# Mutations in a nanobody directed at an IS66 Orf2 family protein

The target is an IS66 Orf2 family protein from an uncultured bacterium, possibly a single domain of it: MFINESEIESIYLYKEAIDFRNGINGLSIFVERELEKNLFSRSLFVFINRNKSKLKVLYWDDNGFCLWQKRLEKSKYSWPIHMSSDKTIALTIQQFKWMLEGFNLRYWKPHEVLKYEKII

The starting binder is a nanobody: QVQLQESGGGLVQAGSSLRLACAATGSISSLDSMGWYRQAPGKQRGMVAIILNDGSTYYADSVKGRFTISRDNAKNTVYLQMNSLKPEDTATYYCHAMEIRASGDLERSTSYWGQGTQVTVSS

Co-folded model of the target and the binder:
């Protein structure tokens, strides 16, 4: 991620899938028109494609926009549409990181203990 | 570097028209979009109209049907025709241009802004 995490104001995840032929222009217009959020804030705007295999993150980086994407090769993102009735879901930075690793936020367990055995 | 020069702002009565122009100069061969944003005192800067290289246009809902964006590609100049002006349209209008570079999983843009031109609409 090419942004200082301590300076992130908000992380907004859009609940519905969008057409991923949209680049910076299409997604920035969408944020302005449909989400009515401050496009030039220190916020991340997160989008998903229809089959939930790829996400995109739009953000302002001092002198321009960045649009970052990540694809899961053999699995799909668990899109947390049930976490809010609003068009967007606000995530903490830690929730966002877990979502990027493919975790299901609906069933997240943040304090799972790793088990190991000593082998002699 | 890209430089943007706005013109056409001013003080007008409600119901009047104005035409803004923005000329781009410098390293302009890679611009992907041009457009207009506006900011009233105490408000956030917001989109007014955008035109893409393919000629597609997009408008804020508050100006749709009253404002028209157009571009002269030969002159690298973008125009905003503002009809039926309302006091709510009073703002500083900023020309915006953007170029986009993609590498792997990251697109980056560079934004260029004009200095702004004041539009004031009296009732």
């Amino acid at each position: 991620m090419f942004i200082n995490e301590s300076e992130i104001e908000s992380i907004y995840l859009y609940k519905e899938a969008i057409d991923f032929r949209n680049g910076i222009n299409g997604l920035s217009i969408f944020v302005e028109r449909e989400l009515e959020k401050n496009l030039f804030s220190r916020s991340l705007f997160v989008f998903i494609n229809r089959n939930k295999s790829k996400l995109k993150v739009l953000y302002w980086d001092d002198n321009g926009f960045c649009l970052w994407q990540k694809r899961l090769e053999k699995s799909k993102y668990s899109w947390p549409i049930h976490m809010s009735s609003d068009k967007t879901i606000a995530l903490t930075i830690q929730q966002f990181k877990w979502m990027l690793e493919g975790f299901n936020l609906r069933y997240w367990k943040p304090h799972e203990v790793l088990k190991y055995e000593k082998i002699i | 570097q890209v430089q943007l020069q706005e013109s056409g702002g001013g003080l007008v009565q409600a119901g009047s028209s104005l035409r803004l122009a923005c000329a781009a100069t410098g390293s302009i061969s890679s611009l992907d979009s041009m457009g207009w944003y506006r900011q009233a005192p105490g408000k956030q800067r917001g989109m007014v109209a955008i035109i893409l290289n393919d000629g597609s246009t997009y408008y804020a809902d508050s100006v749709k049907g009253r404002f028209t964006i157009s571009r002269d590609n030969a002159k690298n100049t973008v125009y905003l025709q503002m009809n039926s002006l309302k006091p709510e349209d009073t703002a500083t209008y900023y020309c915006h241009a953007m170029e986009i570079r993609a590498s792997g999983d990251l697109e980056r843009s560079t934004s260029y802004w004009g200095q702004g031109t004041q539009v004031t609409v009296s009732s």

The site combines a helical face (Ile24, Asn25, Ile29, Glu32, Arg33), a strand (Phe65 to Gln69) and neighbouring residues such as Phe2, Phe40 and Trp60. The nanobody's CDR3 pairs with the strand, while CDR1, CDR2 and part of the framework meet the helical face.

All structures and binding effects here come from prediction, not experiment. Numbering is sequential along each chain rather than by an antibody scheme. Each design mutates the incumbent, the best nanobody so far, and target residues are identified as such.

## 1. Positions 33 and 58

Asparagine in place of Ser33 and glutamate in place of Tyr58 shift predicted binding very unfavorably. Ser33, in CDR1, hydrogen-bonds to target Asn25, and Tyr58, in CDR2, rests on target Ile29. The design has no reliable pose, but a charge plausibly suits isoleucine less than a ring does.

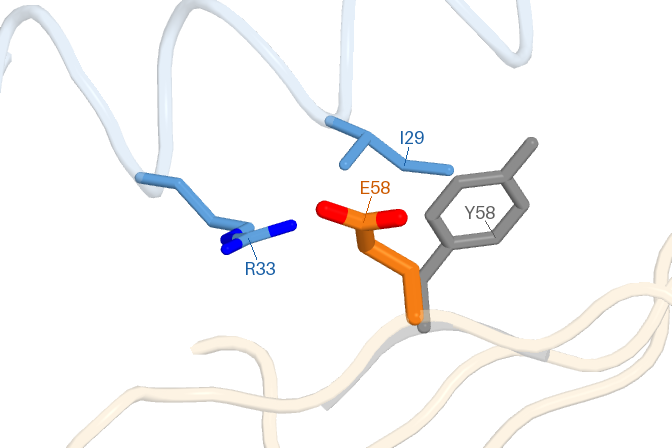
Glutamate 58 (orange) and the old tyrosine (gray) near target Ile29 and Arg33 (blue), overlaid on the incumbent's pose. Each close-up shows one of several predicted models, with close polar atoms joined by dashes; the text goes by what most predictions agree on, which may be fewer bonds.

## 2. Positions 33, 106 and 108

For glycine in place of Ser33, alanine in place of Leu106 and leucine in place of Arg108, computed binding is much weaker. No convincing complex emerges. The mutations remove the hydroxyl facing target Asn25, most of the side chain lying against target Phe2 and Trp68, and a salt bridge to target Asp61; any could matter.

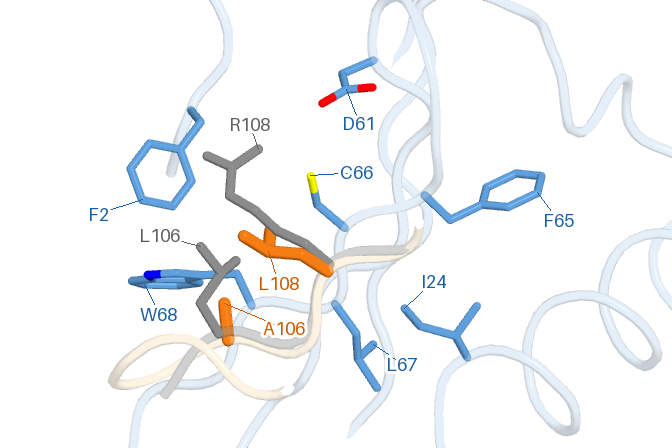
Leucine 108 and alanine 106 with target Phe2, Asp61, Cys66 and Trp68.

## 3. Positions 98, 105 and 111

Once CDR3 carries leucine in place of Met98, asparagine in place of Asp105 and alanine in place of Ser111, the modelled interaction strengthens. All three are carried forward.

Leu98 keeps target Phe65 but gives up target Ile24 and Asn25. Asn105 retains packing and backbone pairing with target Gln69, losing another hydrogen bond to it. Ala111 still touches target Trp60 and pairs with the backbone of target Asn63. Elsewhere, Arg108 stops packing against target Cys66, and Ser109 against target Ile24. These losses do not explain the gain, although the backbone pairing notably survives.

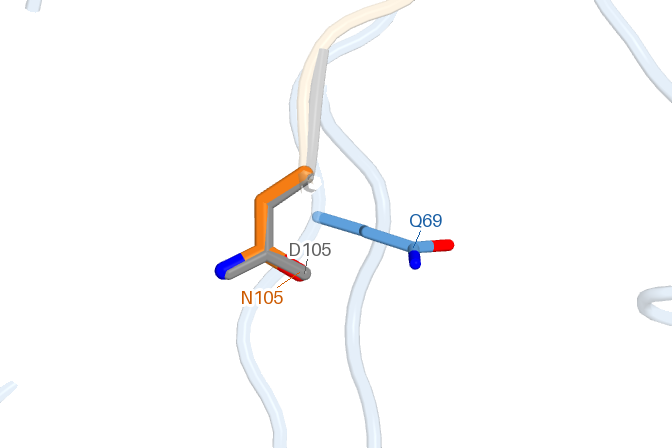
Asparagine in place of Asp105 beside target Gln69.

## 4. Positions 50 and 106

Per the model, tryptophan in place of Ile50 with histidine in place of Leu106 probably lowers affinity greatly. The binder's placement is unresolved. Tryptophan may crowd target Ile29, which Ile50 contacts, while histidine brings polarity to target Phe2 and Trp68.

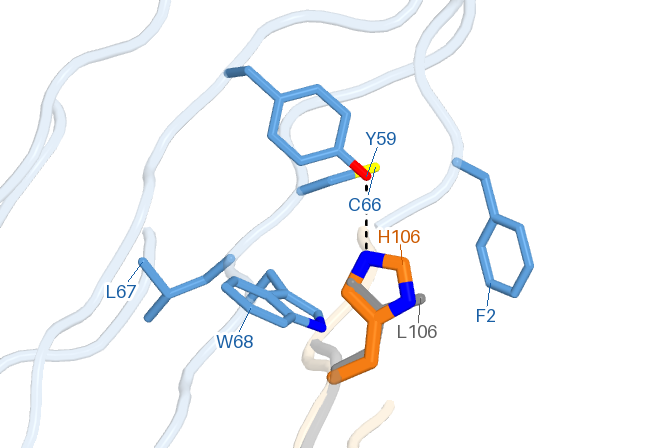
Histidine 106 near target Phe2 and Trp68.

## 5. Positions 105 and 107

Predicted binding under valine in place of both Asn105 and Glu107 is severely impaired, with no dependable pose. Glu107 pairs with the backbone of target Leu67, packs against target Ile24 and Leu67, and hydrogen-bonds to that isoleucine's backbone. Valine favors strands but lacks glutamate's reach and hydrogen-bonding side chain.

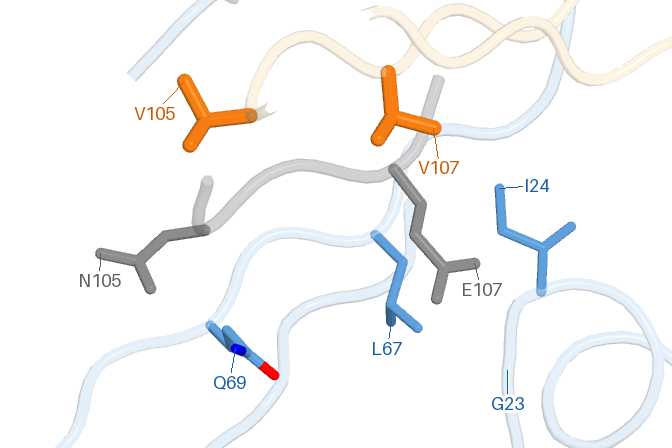
Valines 105 and 107 near target Ile24, Leu67 and Gln69, overlaid on the incumbent's pose.

## 6. Positions 33, 52 and 59

Asparagine in place of Ser33, proline in place of Leu52 and asparagine in place of the binder's Tyr59 shift modelled binding sharply for the worse. Ser33 and Leu52 both meet target Asn25, whereas Tyr59 only grazes target Arg33. Proline might also distort CDR2, though no trustworthy structure is available to check.

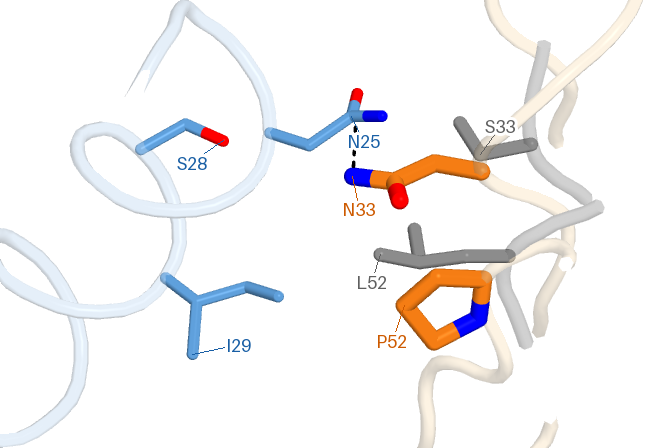
Asparagine 33 and proline 52 near target Asn25, Ser28 and Ile29.

## 7. Positions 107 and 109

With isoleucine in place of Glu107 and lysine in place of Ser109, computed binding is far weaker and the pose uncertain. Ser109 bonds to the backbone of target Phe65 through both its main chain and its hydroxyl. Both mutations thus replace side chains that read the target's backbone.

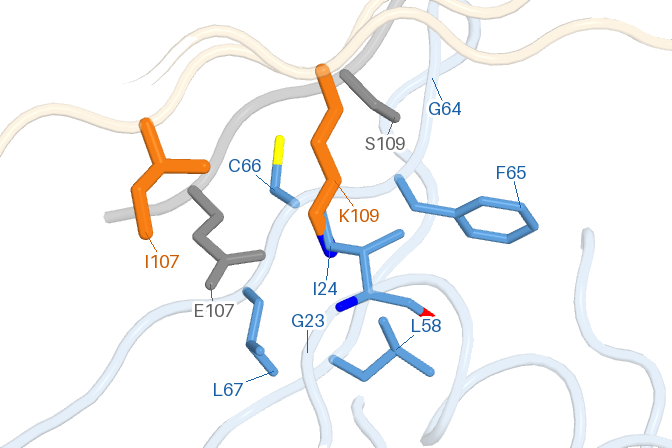
Isoleucine 107 and lysine 109 near target Ile24, Phe65 and Leu67, overlaid on the incumbent's pose.

## 8. Positions 33, 106 and 107

Once aspartate is introduced in place of Ser33, tyrosine in place of Leu106 and leucine in place of Glu107, the predicted interaction weakens drastically. No binding mode is well supported. Contacts with target Asn25, Trp68 and Ile24 are all at stake, so the cause cannot be localized.

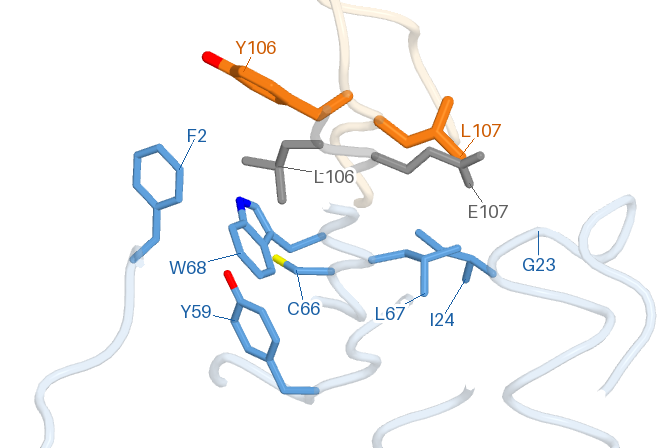
Leucine 107 and tyrosine 106 near target Phe2, Ile24 and Trp68, overlaid on the incumbent's pose.

## 9. Positions 50, 58 and 107

Alanine in place of Ile50, phenylalanine in place of Tyr58 and glycine in place of Glu107 probably reduce modelled affinity steeply. The complex is poorly defined. Phenylalanine keeps a ring for target Ile29, but alanine offers that residue less surface, and glycine may loosen the CDR3 strand.

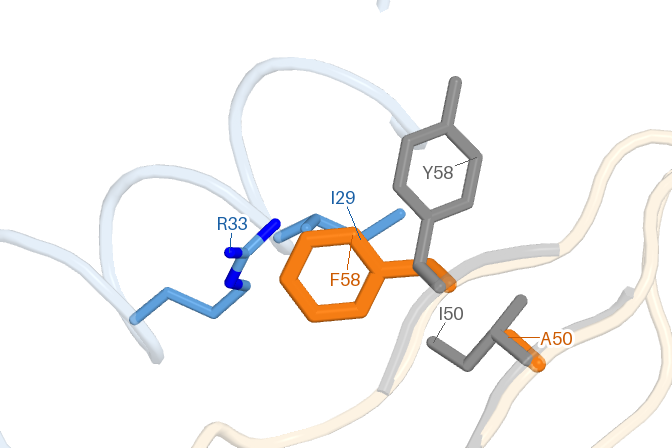
Phenylalanine 58 and alanine 50 near target Ile29 and Arg33, overlaid on the incumbent's pose.

## 10. Positions 58 and 59

Expected binding under methionine in place of Tyr58 and phenylalanine in place of Tyr59 is badly impaired, and no clear pose results. Since the binder's Tyr59 scarcely reaches the target, losing the ring over target Ile29 is a plausible, unproven cause.

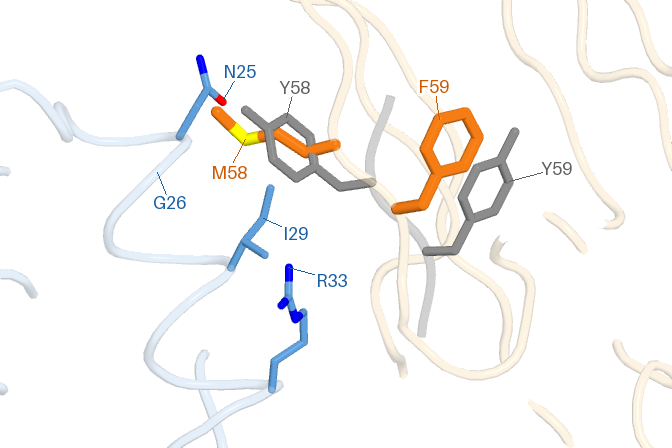
Methionine 58 and phenylalanine 59 near target Ile29 and Arg33.

## 11. Positions 58 and 108

Tryptophan in place of Tyr58 and lysine in place of Arg108 shift predicted binding favorably, and this design becomes the incumbent. Trp58 keeps an aromatic face on target Ile29. Arg108 by now only brushes its neighbours, including target Asp61, whereas Lys108 packs against target Cys66. Meanwhile Met47 loses its packing with target Arg33, and Ile50 with target Ile29. The broader ring or the more flexible lysine could account for the improvement.

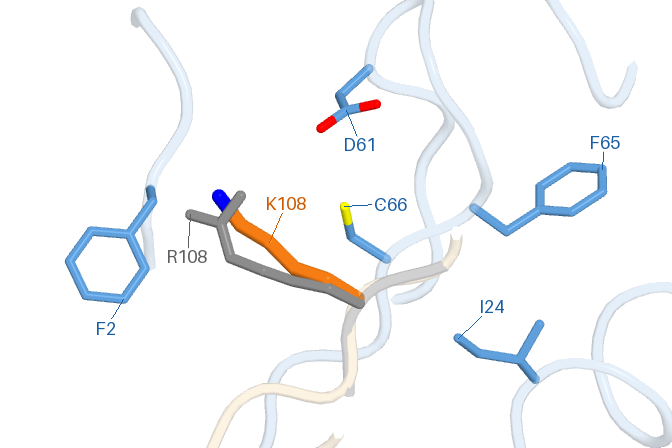
Lysine in place of Arg108 near target Asp61, Phe65 and Cys66.

## 12. Positions 106 and 107

For tyrosine in place of Leu106 and methionine in place of Glu107, the computation gives much weaker binding and no settled pose. Methionine could in principle mimic glutamate's packing against target Ile24 and Leu67, so either the carboxylate matters or tyrosine fits poorly beside target Phe2 and Trp68.

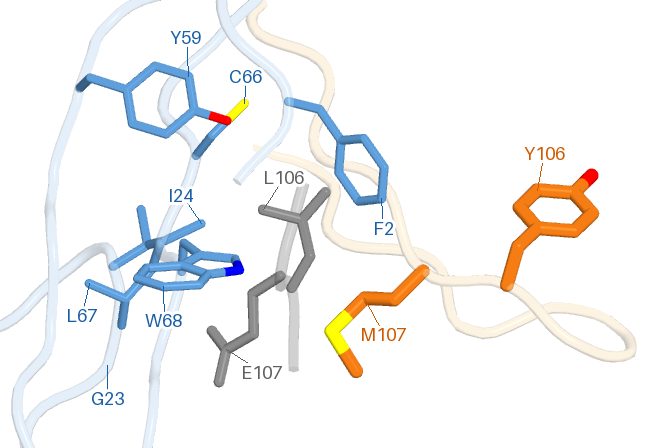
Methionine 107 and tyrosine 106 near target Phe2, Ile24, Leu67 and Trp68, overlaid on the incumbent's pose.

## 13. Positions 98 and 105

Once isoleucine stands in place of Leu98 and tyrosine in place of Asn105, the modelled interaction weakens greatly. The structure is too uncertain to interpret, but earlier branching might disturb packing with target Phe65, and a bulky ring might hinder pairing with target Gln69.

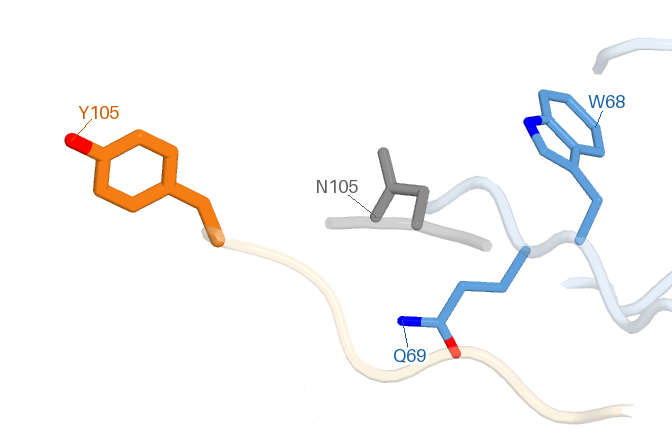
Tyrosine 105 near target Trp68 and Gln69, overlaid on the incumbent's pose.

## 14. Positions 32 and 99

Per the model, serine in place of Asp32 with threonine in place of Glu99 probably boosts affinity, and both are retained. Asp32 hardly reaches target Asn25, whereas Ser32 hydrogen-bonds to it. Position 99 makes no lasting target contact either way, and Ser109 regains target Ile24. The new bond is an attractive explanation, though removing two negative charges may also contribute.

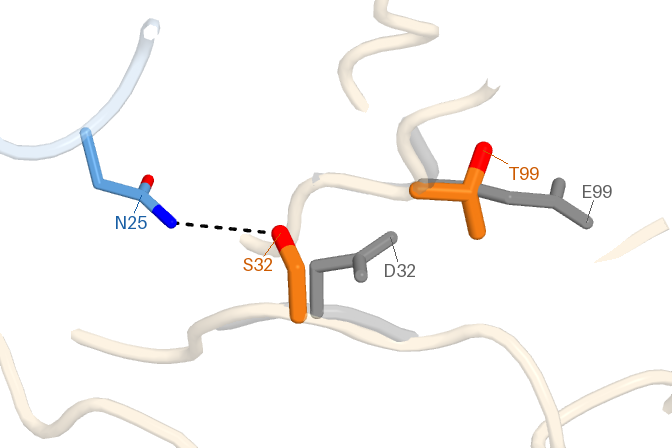
Serine 32 and threonine 99, with target Asn25.

## 15. Positions 32 and 109

Predicted binding under histidine in place of Ser32 and tyrosine in place of Ser109 is heavily impaired. His32 still bonds to target Asn25, but Ser33 no longer does. Tyr109 keeps the main-chain pairing with target Phe65 and adds packing against it, yet loses serine's additional hydrogen bond.

Trp58, Leu106 and Lys108 gain contacts with target Asn22, Cys66 and Asp61 respectively, the last a salt bridge. However, framework Tyr37 and Gln44 leave target Phe40 and Asn38, suggesting that the larger side chains displace the binder.

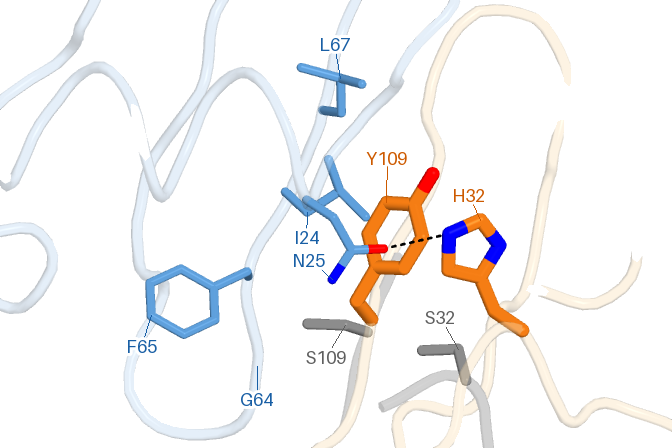
Tyrosine 109 and histidine 32 near target Ile24, Asn25 and Phe65.

## 16. Positions 100, 106 and 107

Proline in place of Ile100, methionine in place of Leu106 and aspartate in place of Glu107 shift computed binding very unfavorably, leaving no credible pose. Proline replaces a contact with target Ile24, and methionine changes the shape facing target Trp68. Aspartate keeps the charge but may fall short of the backbone of target Ile24.

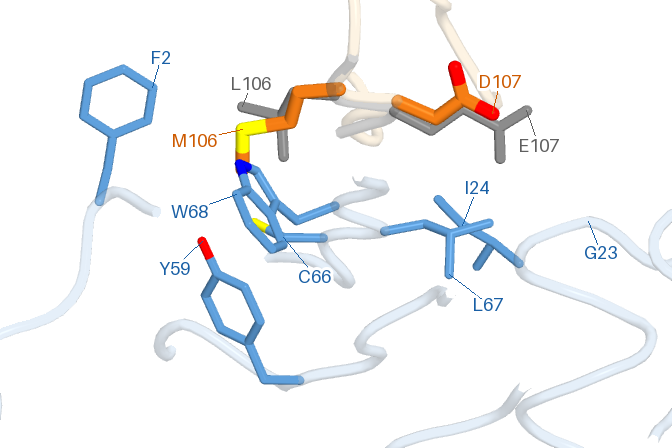
Aspartate 107 and methionine 106 near target Phe2, Ile24 and Trp68.

## 17. Positions 105, 106 and 110

With valine in place of Asn105, glutamine in place of Leu106 and proline in place of Thr110, computed binding is far weaker and the arrangement indeterminate. Valine alters the partner of target Gln69, and glutamine puts an amide against aromatic residues. Thr110 merely skims target Asn63 and Gly64, but proline could bend the paired strand.

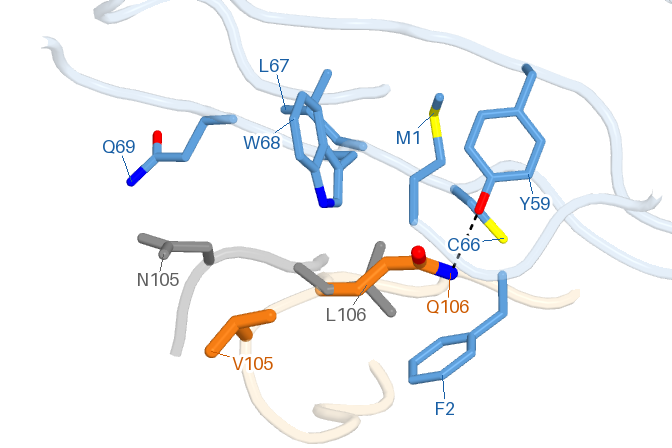
Glutamine 106 and valine 105 near target Phe2, Trp68 and Gln69.

## What the predictions favor

Design 14 is the best overall, combining its mutations with those of designs 3 and 11. It is predicted to bind far better than the start, with moderate confidence in its interface.

Its sequence is: QVQLQESGGGLVQAGSSLRLACAATGSISSLSSMGWYRQAPGKQRGMVAIILNDGSTWYADSVKGRFTISRDNAKNTVYLQMNSLKPEDTATYYCHALTIRASGNLEKSTAYWGQGTQVTVSS

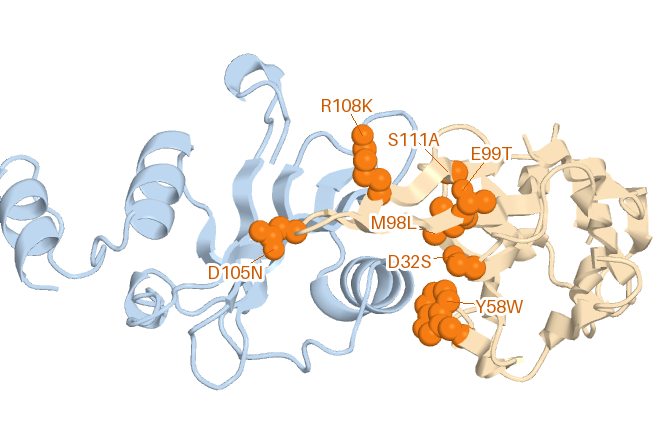
The final complex, with the target pale blue, the binder pale orange and mutated side chains as orange spheres.

Because mutations always come in groups, individual preferences remain inferences. The predictions favor a CDR3 whose positions 105, 107, 109 and 111 pair with the backbone of target Gln69, Leu67, Phe65 and Asn63. Along it, they favor asparagine at 105, leucine at 106 against target Phe2 and Trp68, glutamate at 107, lysine at 108, and small residues at 109 and 111. Leu98 and Ile100 cover target Phe65 and Ile24.

On the helical face, they favor serines at 32 and 33 for target Asn25, with Leu52 alongside, and hydrophobic Met47, Ile50 and Trp58 around target Ile29. Framework Tyr37 and Trp113 supply aromatic contacts to target Phe40.

Every design replacing Ser33, Leu106, Glu107 or Ser109 is predicted to bind far worse, so these are best preserved. The predictions likewise discourage prolines at the interface, a non-aromatic residue at 58, and bulky substitutes for its serines.